The binder in this study covered a largely helical face of RelE, an addiction module toxin from Atopobiaceae. Exposed hydrophobic side chains make up the middle of that surface, with polar and charged ones around them. No binding was measured here: every structure and every outcome is a prediction.

Target sequence: MTRQELFLELIDALSNIPGLTIEPIVFVEEARALDEAYPALEDLTPVVVAIIRAMKDLAAGRVSSSSLSLKLEGARSYHFQKNRSQGEKAELRIVYRILDNGALYILAFGNRWRPEAIYRRAAKHM

Starting binder, 63 residues: MEELSDEEYIKYSKSFLKAFGIEGKTKYSEKEKEEVAKLFLELFGDSPKAEKIFLEVFEKFEQ

A model of the two together, with the target as the first chain:
């Protein structure tokens, strides 16, 4: 699977998951951040798969998230990992707000620290 | 990044426009279409062929 095919998979997942919304510019900026954070295809592939799974779980209400504060007051962060069964630290995040209609408005997704701290990226998209 | 075929650019353009709620009857200015095209090209490769195909698909989506 190529990097372009992985990004298409992520786009297709977003179009098929009810209750998630994201601005096109935010999606592109976060997809590029993900690409930069995982320059090897073998590293990017499981991360994209994990993000898609996390988006489905989040939209379905199957998981719980942490409340944020300060510049991100009102936003929430879902912590997850690419390999649930390996006991890895949860290095991945989806940061979002809940809209008045109940839909989740995605502010950022991807690696906690790379290429820039995810909460700094999310604050730009509030 | 590998060059995509015409058919792949058409498929990718349709998926992109659908994912962001652009599918349907809403009219967009030429400037707005160019702005959306730039976003598509940032992910899938900036070429005159990709841009042309994306804008042609966008035009059909307005109908």
């Amino acid at each position: 699977m190529t990097r372009q095919e992985l990004f298409l998979e992520l786009i297709d997942a977003l179009s098929n998951i009810p209750g998630l919304t994201i601005e096109p510019i935010v999606f592109v900026e976060e997809a590029r951040a993900l690409d930069e954070a995982y320059p090897a295809l073998e590293d990017l592939t499981p991360v994209v798969v994990a993000i898609i799974r996390a988006m489905k779980d989040l939209a379905a209400g199957r998981v719980s998230s942490s409340s944020l504060s300060l510049k991100l007051e009102g936003a929430r962060s879902y912590h997850f990992q690419k390999n649930r069964s390996q006991g890895e630290k949860a290095e991945l995040r989806i940061v979002y707000r809940i809209l008045d209609n109940g839909a989740l408005y995605i502010l950022a997704f991807g690696n906690r620290w790379r290429p820039e701290a995810i909460y700094r990226r999310a604050a730009k998209h509030m | 990044m590998e060059e995509l075929s015409d058919e792949e650019y058409i498929k990718y353009s349709k998926s992109f426009l659908k994912a962001f709620g652009i599918e349907g009857k809403t009219k967009y200015s030429e400037k707005e279409k160019e702005e959306v095209a730039k976003l598509f090209l940032e992910l899938f490769g900036d070429s005159p062929k990709a841009e042309k195909i994306f804008l042609e698909v966008f035009e059909k989506f307005e109908q």

The binder's first helix lay along the target's Leu8, Ile11 and Asp12, its second reached Phe7 and the stretch from Pro24 to Val28, and its N-terminal loop rested against Gln4. Each variant was compared with the baseline, meaning the best design up to that point.

## Position 43

Methionine in place of Leu43 was predicted to impair binding severely. From the second helix, leucine had packed against the target's Phe27 and Val28, whereas the variant could not be placed with confidence. Methionine is also hydrophobic but is unbranched and more flexible, so this spot may depend on leucine's shape.

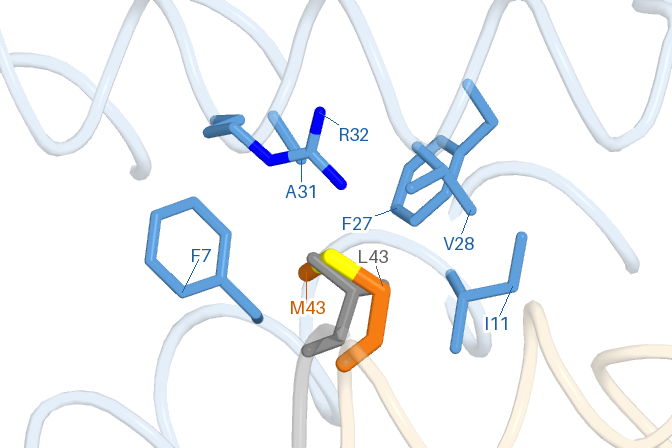
Methionine in place of Leu43 near the target's Phe7, Phe27 and Val28, with the old side chain gray, the new one orange and target residues blue. The close-ups each come from a single predicted structure, whose polar contacts are dashed; some don't hold up in repeat predictions, and the text doesn't count them.

## Position 39

With isoleucine in place of Leu39, predicted binding fell sharply. Leucine had rested on the target's Pro24, Ile25 and Val28, and no reliable arrangement emerged without it. Isoleucine branches closer to the backbone, which may suit both the helix and this hydrophobic patch less well.

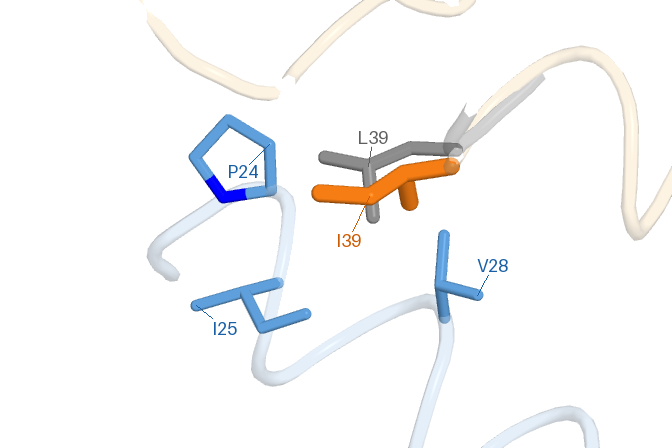
Isoleucine in place of Leu39, beside the target's Pro24, Ile25 and Val28.

## Positions 2 and 4

Asparagine in place of Glu2, with histidine in place of Leu4, was predicted to impair binding greatly. In the N-terminal loop, Glu2 had only grazed the target's Thr2 and Gln4, while Leu4 had packed on Gln4. The new complex was too uncertain to interpret. Losing leucine's nonpolar contact is a plausible cause, but the edits cannot be separated.

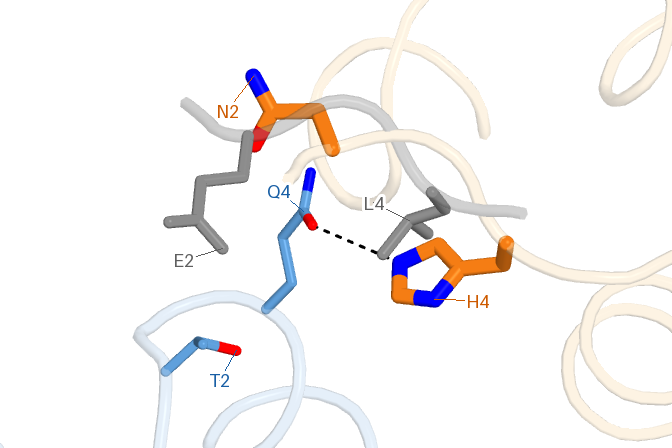
Asparagine in place of Glu2 and histidine in place of Leu4, near the target's Thr2 and Gln4.

## Positions 4 and 12

Glutamine in place of Leu4 and glycine in place of Tyr12 brought a large predicted loss of binding. Both original residues had touched the target's Gln4, and the tyrosine also covered Leu8. No dependable pose remained. Glycine removes the whole ring and tends to loosen helices, though either edit could have been responsible.

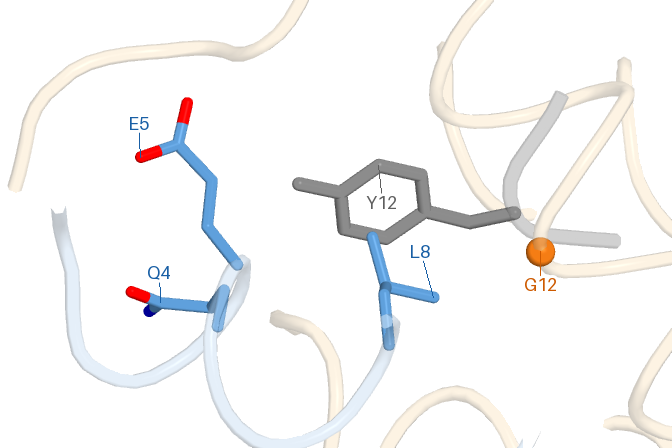
Glycine in place of Tyr12, with the target's Gln4, Glu5 and Leu8.

## Positions 11 and 14

Glutamine in place of Lys11, together with arginine in place of Lys14, was predicted to improve binding, and the variant became the baseline. Position 11 brushed the target's Leu8 before and after, and position 14 made no lasting contact. Elsewhere, the binder's Leu43 exchanged the target's Val28 for Phe7. These contacts do little to explain the gain.

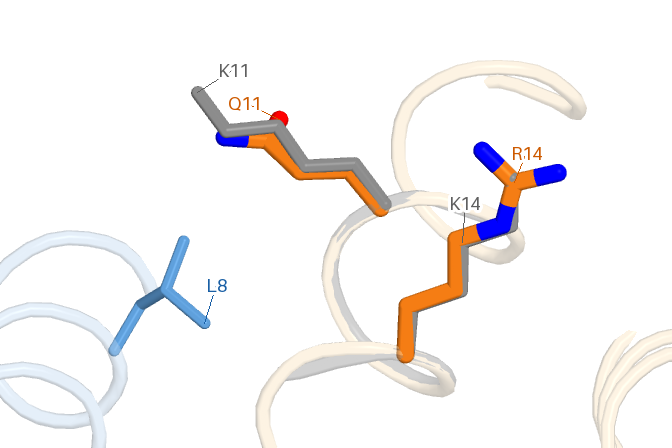
Glutamine in place of Lys11 and arginine in place of Lys14, with the target's Leu8.

## Positions 43 and 44

Predicted binding was far weaker with methionine in place of both Leu43 and Phe44. Together the original residues had covered the target's Gln4, Phe7, Ile11 and Phe27, and their replacements gave no trustworthy complex. Since Met43 had already been damaging alone, this says little about Met44.

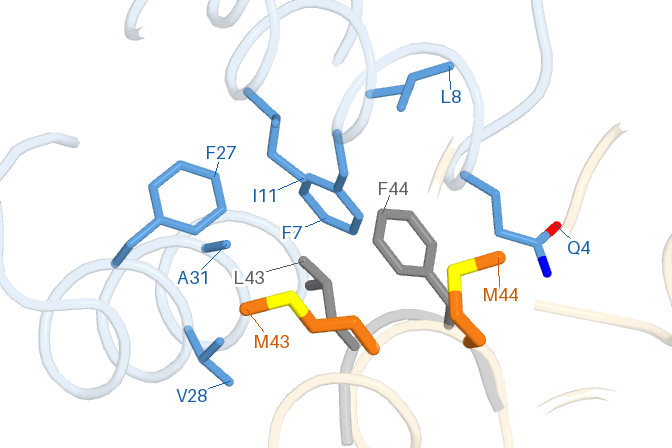
Methionine in place of Leu43 and Phe44, laid onto the earlier design's pose near the target's Phe7, Ile11 and Phe27.

## Position 20

Leucine in place of Phe20 was predicted to impair binding heavily. The ring, on the first helix, had packed against the target's Ile22, Pro24 and Phe27, but the variant's position was uncertain. Leucine is smaller and lacks a flat aromatic face, so it probably could not fill the same space.

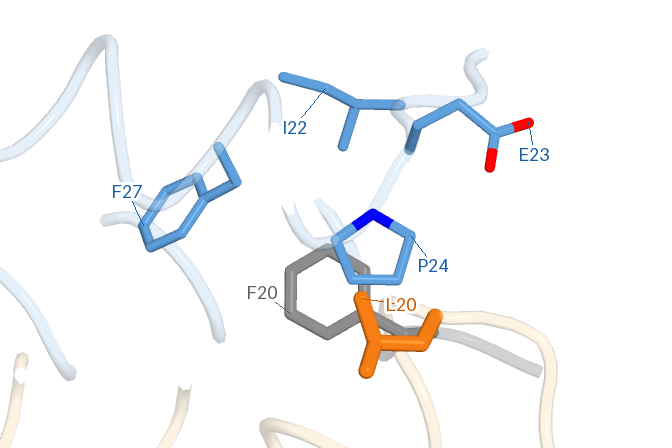
Leucine in place of Phe20, beside the target's Ile22, Pro24 and Phe27.

## Position 46

Asparagine in place of Asp46 left predicted binding about the same, and the baseline stood. Neither residue held a contact with the target from this loop, so the charge seems to matter little. Nearby, the binder's Glu42 and Leu43 picked up the target's Val28, and Leu43 let go of Phe7.

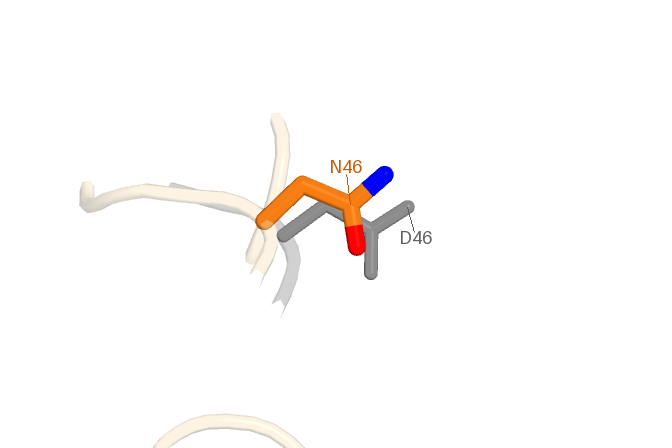
Asparagine in place of Asp46, with no target residue close enough to draw.

## Positions 18 and 43

Arginine in place of Lys18 and lysine in place of Leu43 were predicted to impair binding drastically. Lys18 had only skimmed the target's Ser15, while Leu43 had packed on Phe7 and Phe27. The variant found no convincing pose. Putting a charge into that hydrophobic patch is the likelier cause, although the arginine was not tested alone.

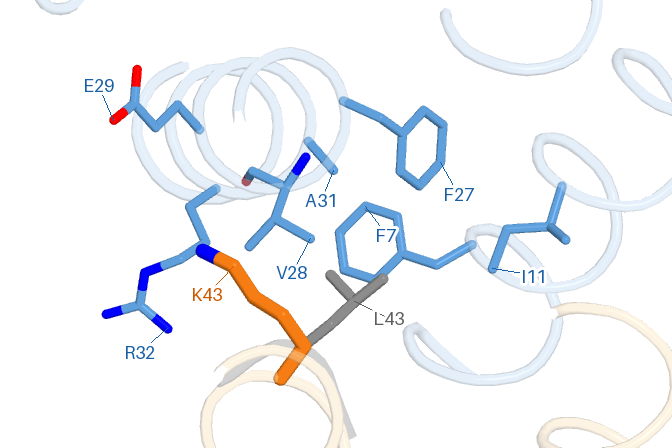
Lysine in place of Leu43, laid onto the earlier design's pose near the target's Phe7, Phe27 and Val28.

## Position 51

Lysine in place of Glu51 made no real difference to predicted binding and was not kept. This third-helix position had no steady contact with the target in either form, which probably explains why reversing its charge was tolerated.

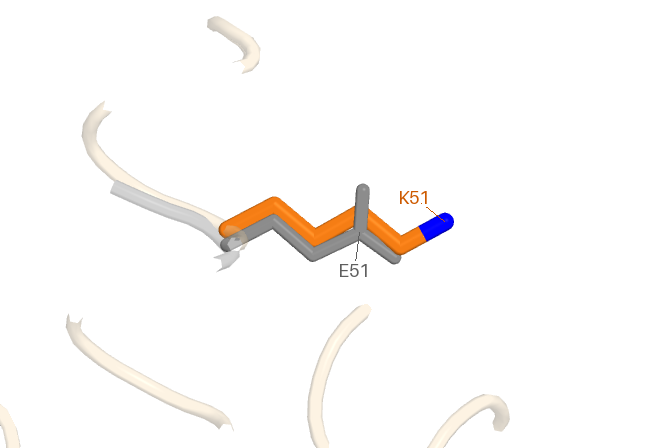
Lysine in place of Glu51, with no target residue near enough to show.

## Positions 11 and 23

Lysine in place of Gln11, restoring the original residue, and proline in place of Glu23 were predicted to improve binding. Both were carried forward. Where glutamine had brushed the target's Leu8, lysine now packed on it. The binder's Lys18 also settled against the target's Ser15, while Phe20 lost Ile22. Position 23 stayed out of contact, but proline may have stiffened its loop. Neither edit can be credited separately.

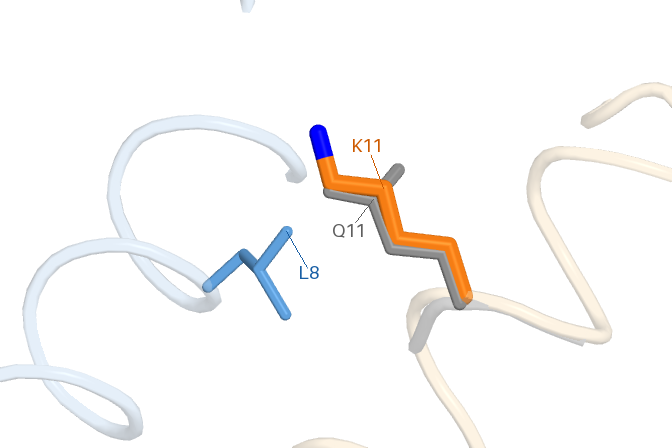
Lysine in place of Gln11, beside the target's Leu8.

## Positions 15 and 42

A steep drop in predicted binding followed asparagine in place of Ser15 and glutamine in place of Glu42. The binder's serine had hydrogen-bonded to the target's Asp12, whereas asparagine packed on Leu8 instead. Glu42 had touched the target's Val28 and formed a salt bridge with Arg32, but neutral glutamine made only a backbone hydrogen bond to Arg32. The binder's Ala19 also lost its backbone hydrogen bond to the target's Ser15. Any of these losses could have contributed.

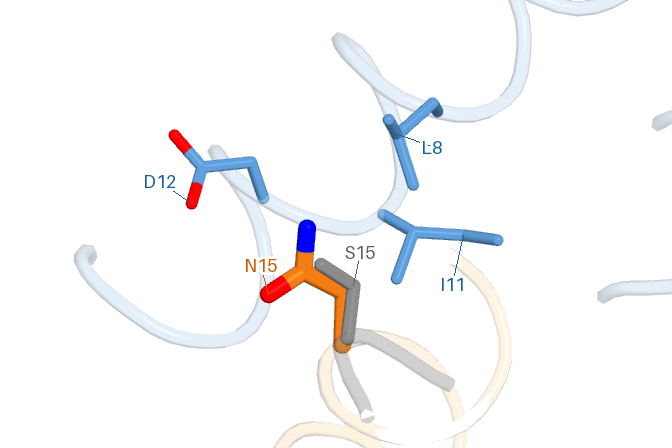
Asparagine in place of Ser15, near the target's Leu8, Ile11 and Asp12.

## Position 19

Glutamate in place of Ala19 was predicted to impair binding profoundly. Alanine had sat close enough to the target's Ser15 for a backbone hydrogen bond, and the variant could not be reliably positioned. A long, charged side chain probably fits poorly here, so near the target's hydrophobic Ile11.

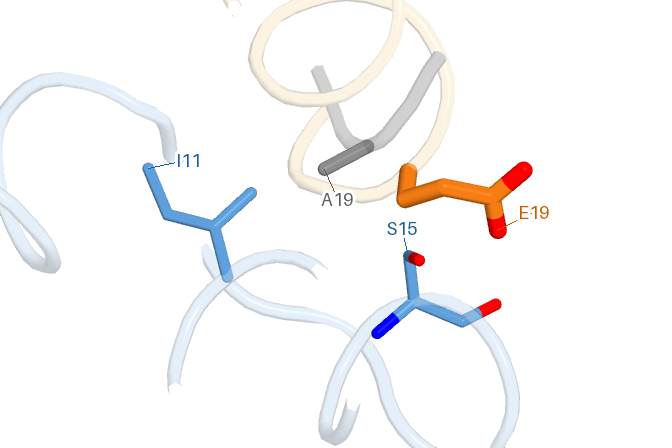
Glutamate in place of Ala19, beside the target's Ile11 and Ser15.

## Positions 19 and 42

Serine in place of Ala19, paired with arginine in place of Glu42, made predicted binding much worse. The baseline had linked Ala19 to the target's Ser15 and Glu42 to Val28 and Arg32, but the variant's pose was unresolved. Arginine could repel the target's Arg32, and serine adds polarity at a close approach. Their shares of the loss are unknown.

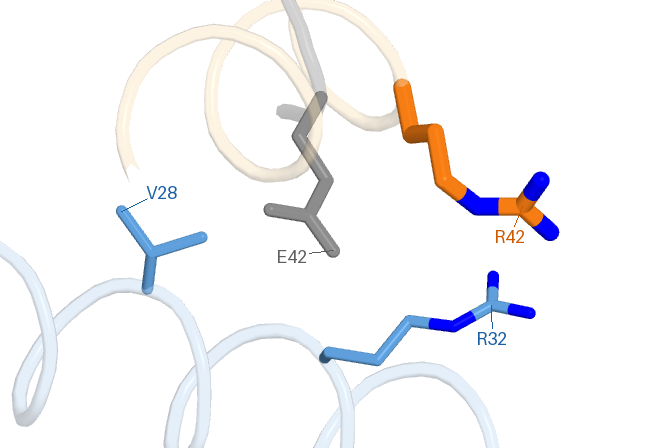
Arginine in place of Glu42, near the target's Val28 and Arg32.

## Position 36

Tyrosine in place of Val36 was predicted to improve binding, giving a new baseline. Neither side chain made steady contact with the target. However, the binder's Leu39 gained packing on the target's Val28 as Phe16 lost it. The larger ring may have acted indirectly, by adjusting how the binder's helices sit together.

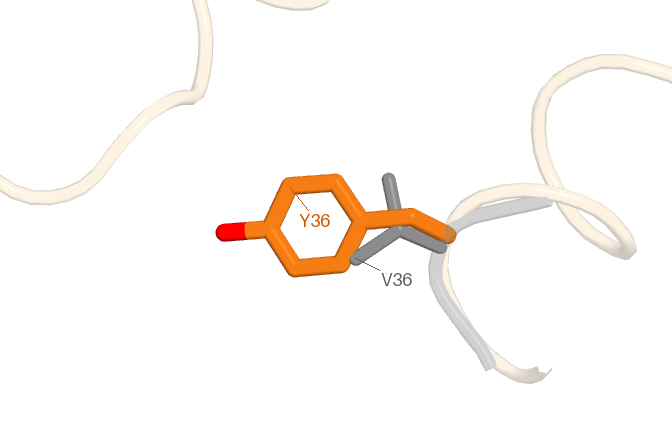
Tyrosine in place of Val36, with no target residue close enough to draw.

## Positions 4 and 44

Threonine in place of Leu4 and isoleucine in place of Phe44 were predicted to impair binding substantially. Threonine lost leucine's contact with the target's Gln4. Isoleucine packed on Gln4 and made a backbone hydrogen bond to it, but no longer reached Phe7 or Ile11. The binder's Glu2 also lost its bond to Gln4, and Lys18 and Ala19 parted from the target's Ser15. The two smaller side chains together seem to have loosened the wider interface.

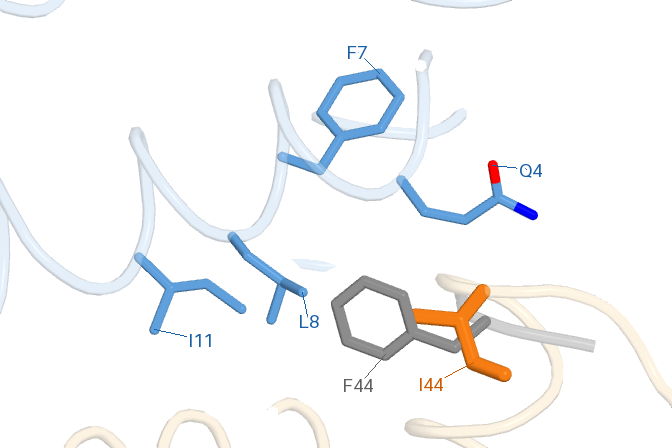
Isoleucine in place of Phe44, with the target's Gln4, Phe7, Leu8 and Ile11.

## Position 42

With tryptophan in place of Glu42, predicted binding was essentially unchanged, and the edit was not adopted. In this baseline, glutamate made only a backbone hydrogen bond to the target's Arg32. Tryptophan instead packed against Val28, Glu29 and Arg32. The extra contact brought no gain, but the result suggests this position need not be acidic.

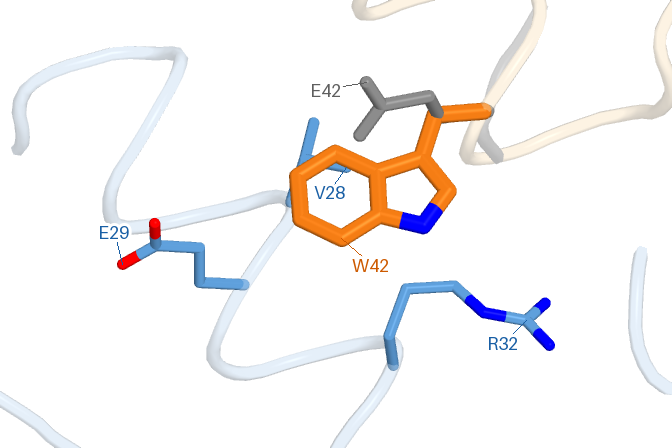
Tryptophan in place of Glu42, beside the target's Val28, Glu29 and Arg32.

## Positions 12 and 18

Threonine in place of both Tyr12 and Lys18 was predicted to impair binding by a wide margin. Thr12 still touched the target's Leu8 but lost Gln4, and Thr18 only grazed the target's Ser15, where lysine had packed. Threonine is short and less comfortable in helices, so lost reach or a weakened first helix could be to blame.

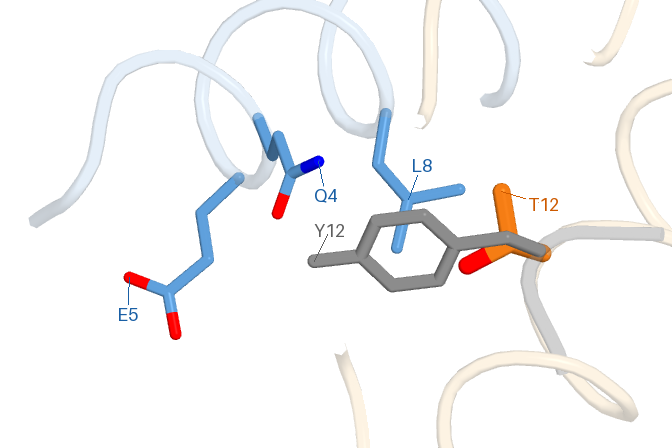
Threonine in place of Tyr12, near the target's Gln4, Glu5 and Leu8.

## Positions 2 and 4

Isoleucine in place of Glu2 and methionine in place of Leu4 left predicted binding roughly level, so the baseline stayed. Position 2 kept its backbone hydrogen bond to the target's Gln4, and methionine packed there as leucine had, consistent with a preference for a long nonpolar side chain. The binder's Glu8 no longer sat near the like-charged Glu5 of the target, with no evident benefit.

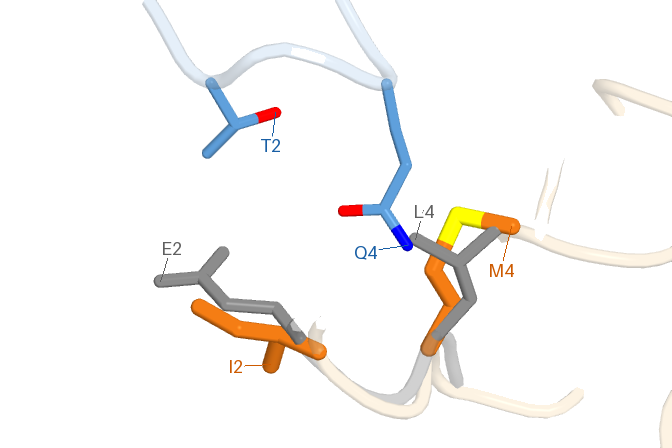
Isoleucine in place of Glu2 and methionine in place of Leu4, with the target's Thr2 and Gln4.

## The design and its target

The best design overall carried arginine in place of Lys14, proline in place of Glu23 and tyrosine in place of Val36. It was predicted to bind far better than the start, with a confidently modelled interface, yet none of these residues made steady contact with the target.

Final sequence: MEELSDEEYIKYSRSFLKAFGIPGKTKYSEKEKEEYAKLFLELFGDSPKAEKIFLEVFEKFEQ

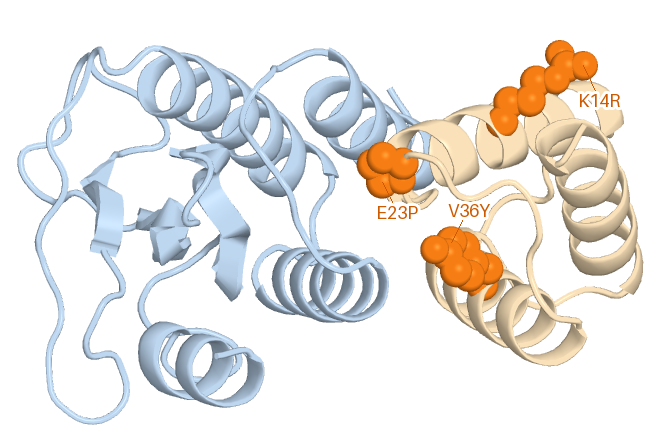
The whole final complex, with the target pale blue, the binder pale orange and side chains that differ from the start as orange spheres.

The predictions favor a closely fitted hydrophobic centre. Single edits gave the clearest evidence, supporting an aromatic ring at binder position 20 against the target's Leu14, Pro24 and Phe27, leucine at 39 against Pro24, Ile25 and Val28, and leucine at 43 against Phe7 and Phe27. They also favored small alanine over glutamate at 19, beside the target's Ser15.

Paired edits point less firmly to Phe44 over the target's Phe7 and Ile11, Tyr12 across Gln4 and Leu8, and leucine or methionine at position 4. They also support a serine at 15 to hydrogen-bond with the target's Asp12, and a long side chain at 18. Position 42 accepted glutamate or tryptophan, though a positive charge beside the target's Arg32 remains suspect.

The predictions argue against shrinking the aromatic residues, adding charge at positions 19 or 43, or treating hydrophobic side chains as interchangeable. They favor keeping the central contacts intact and seeking gains in the positions around and behind them.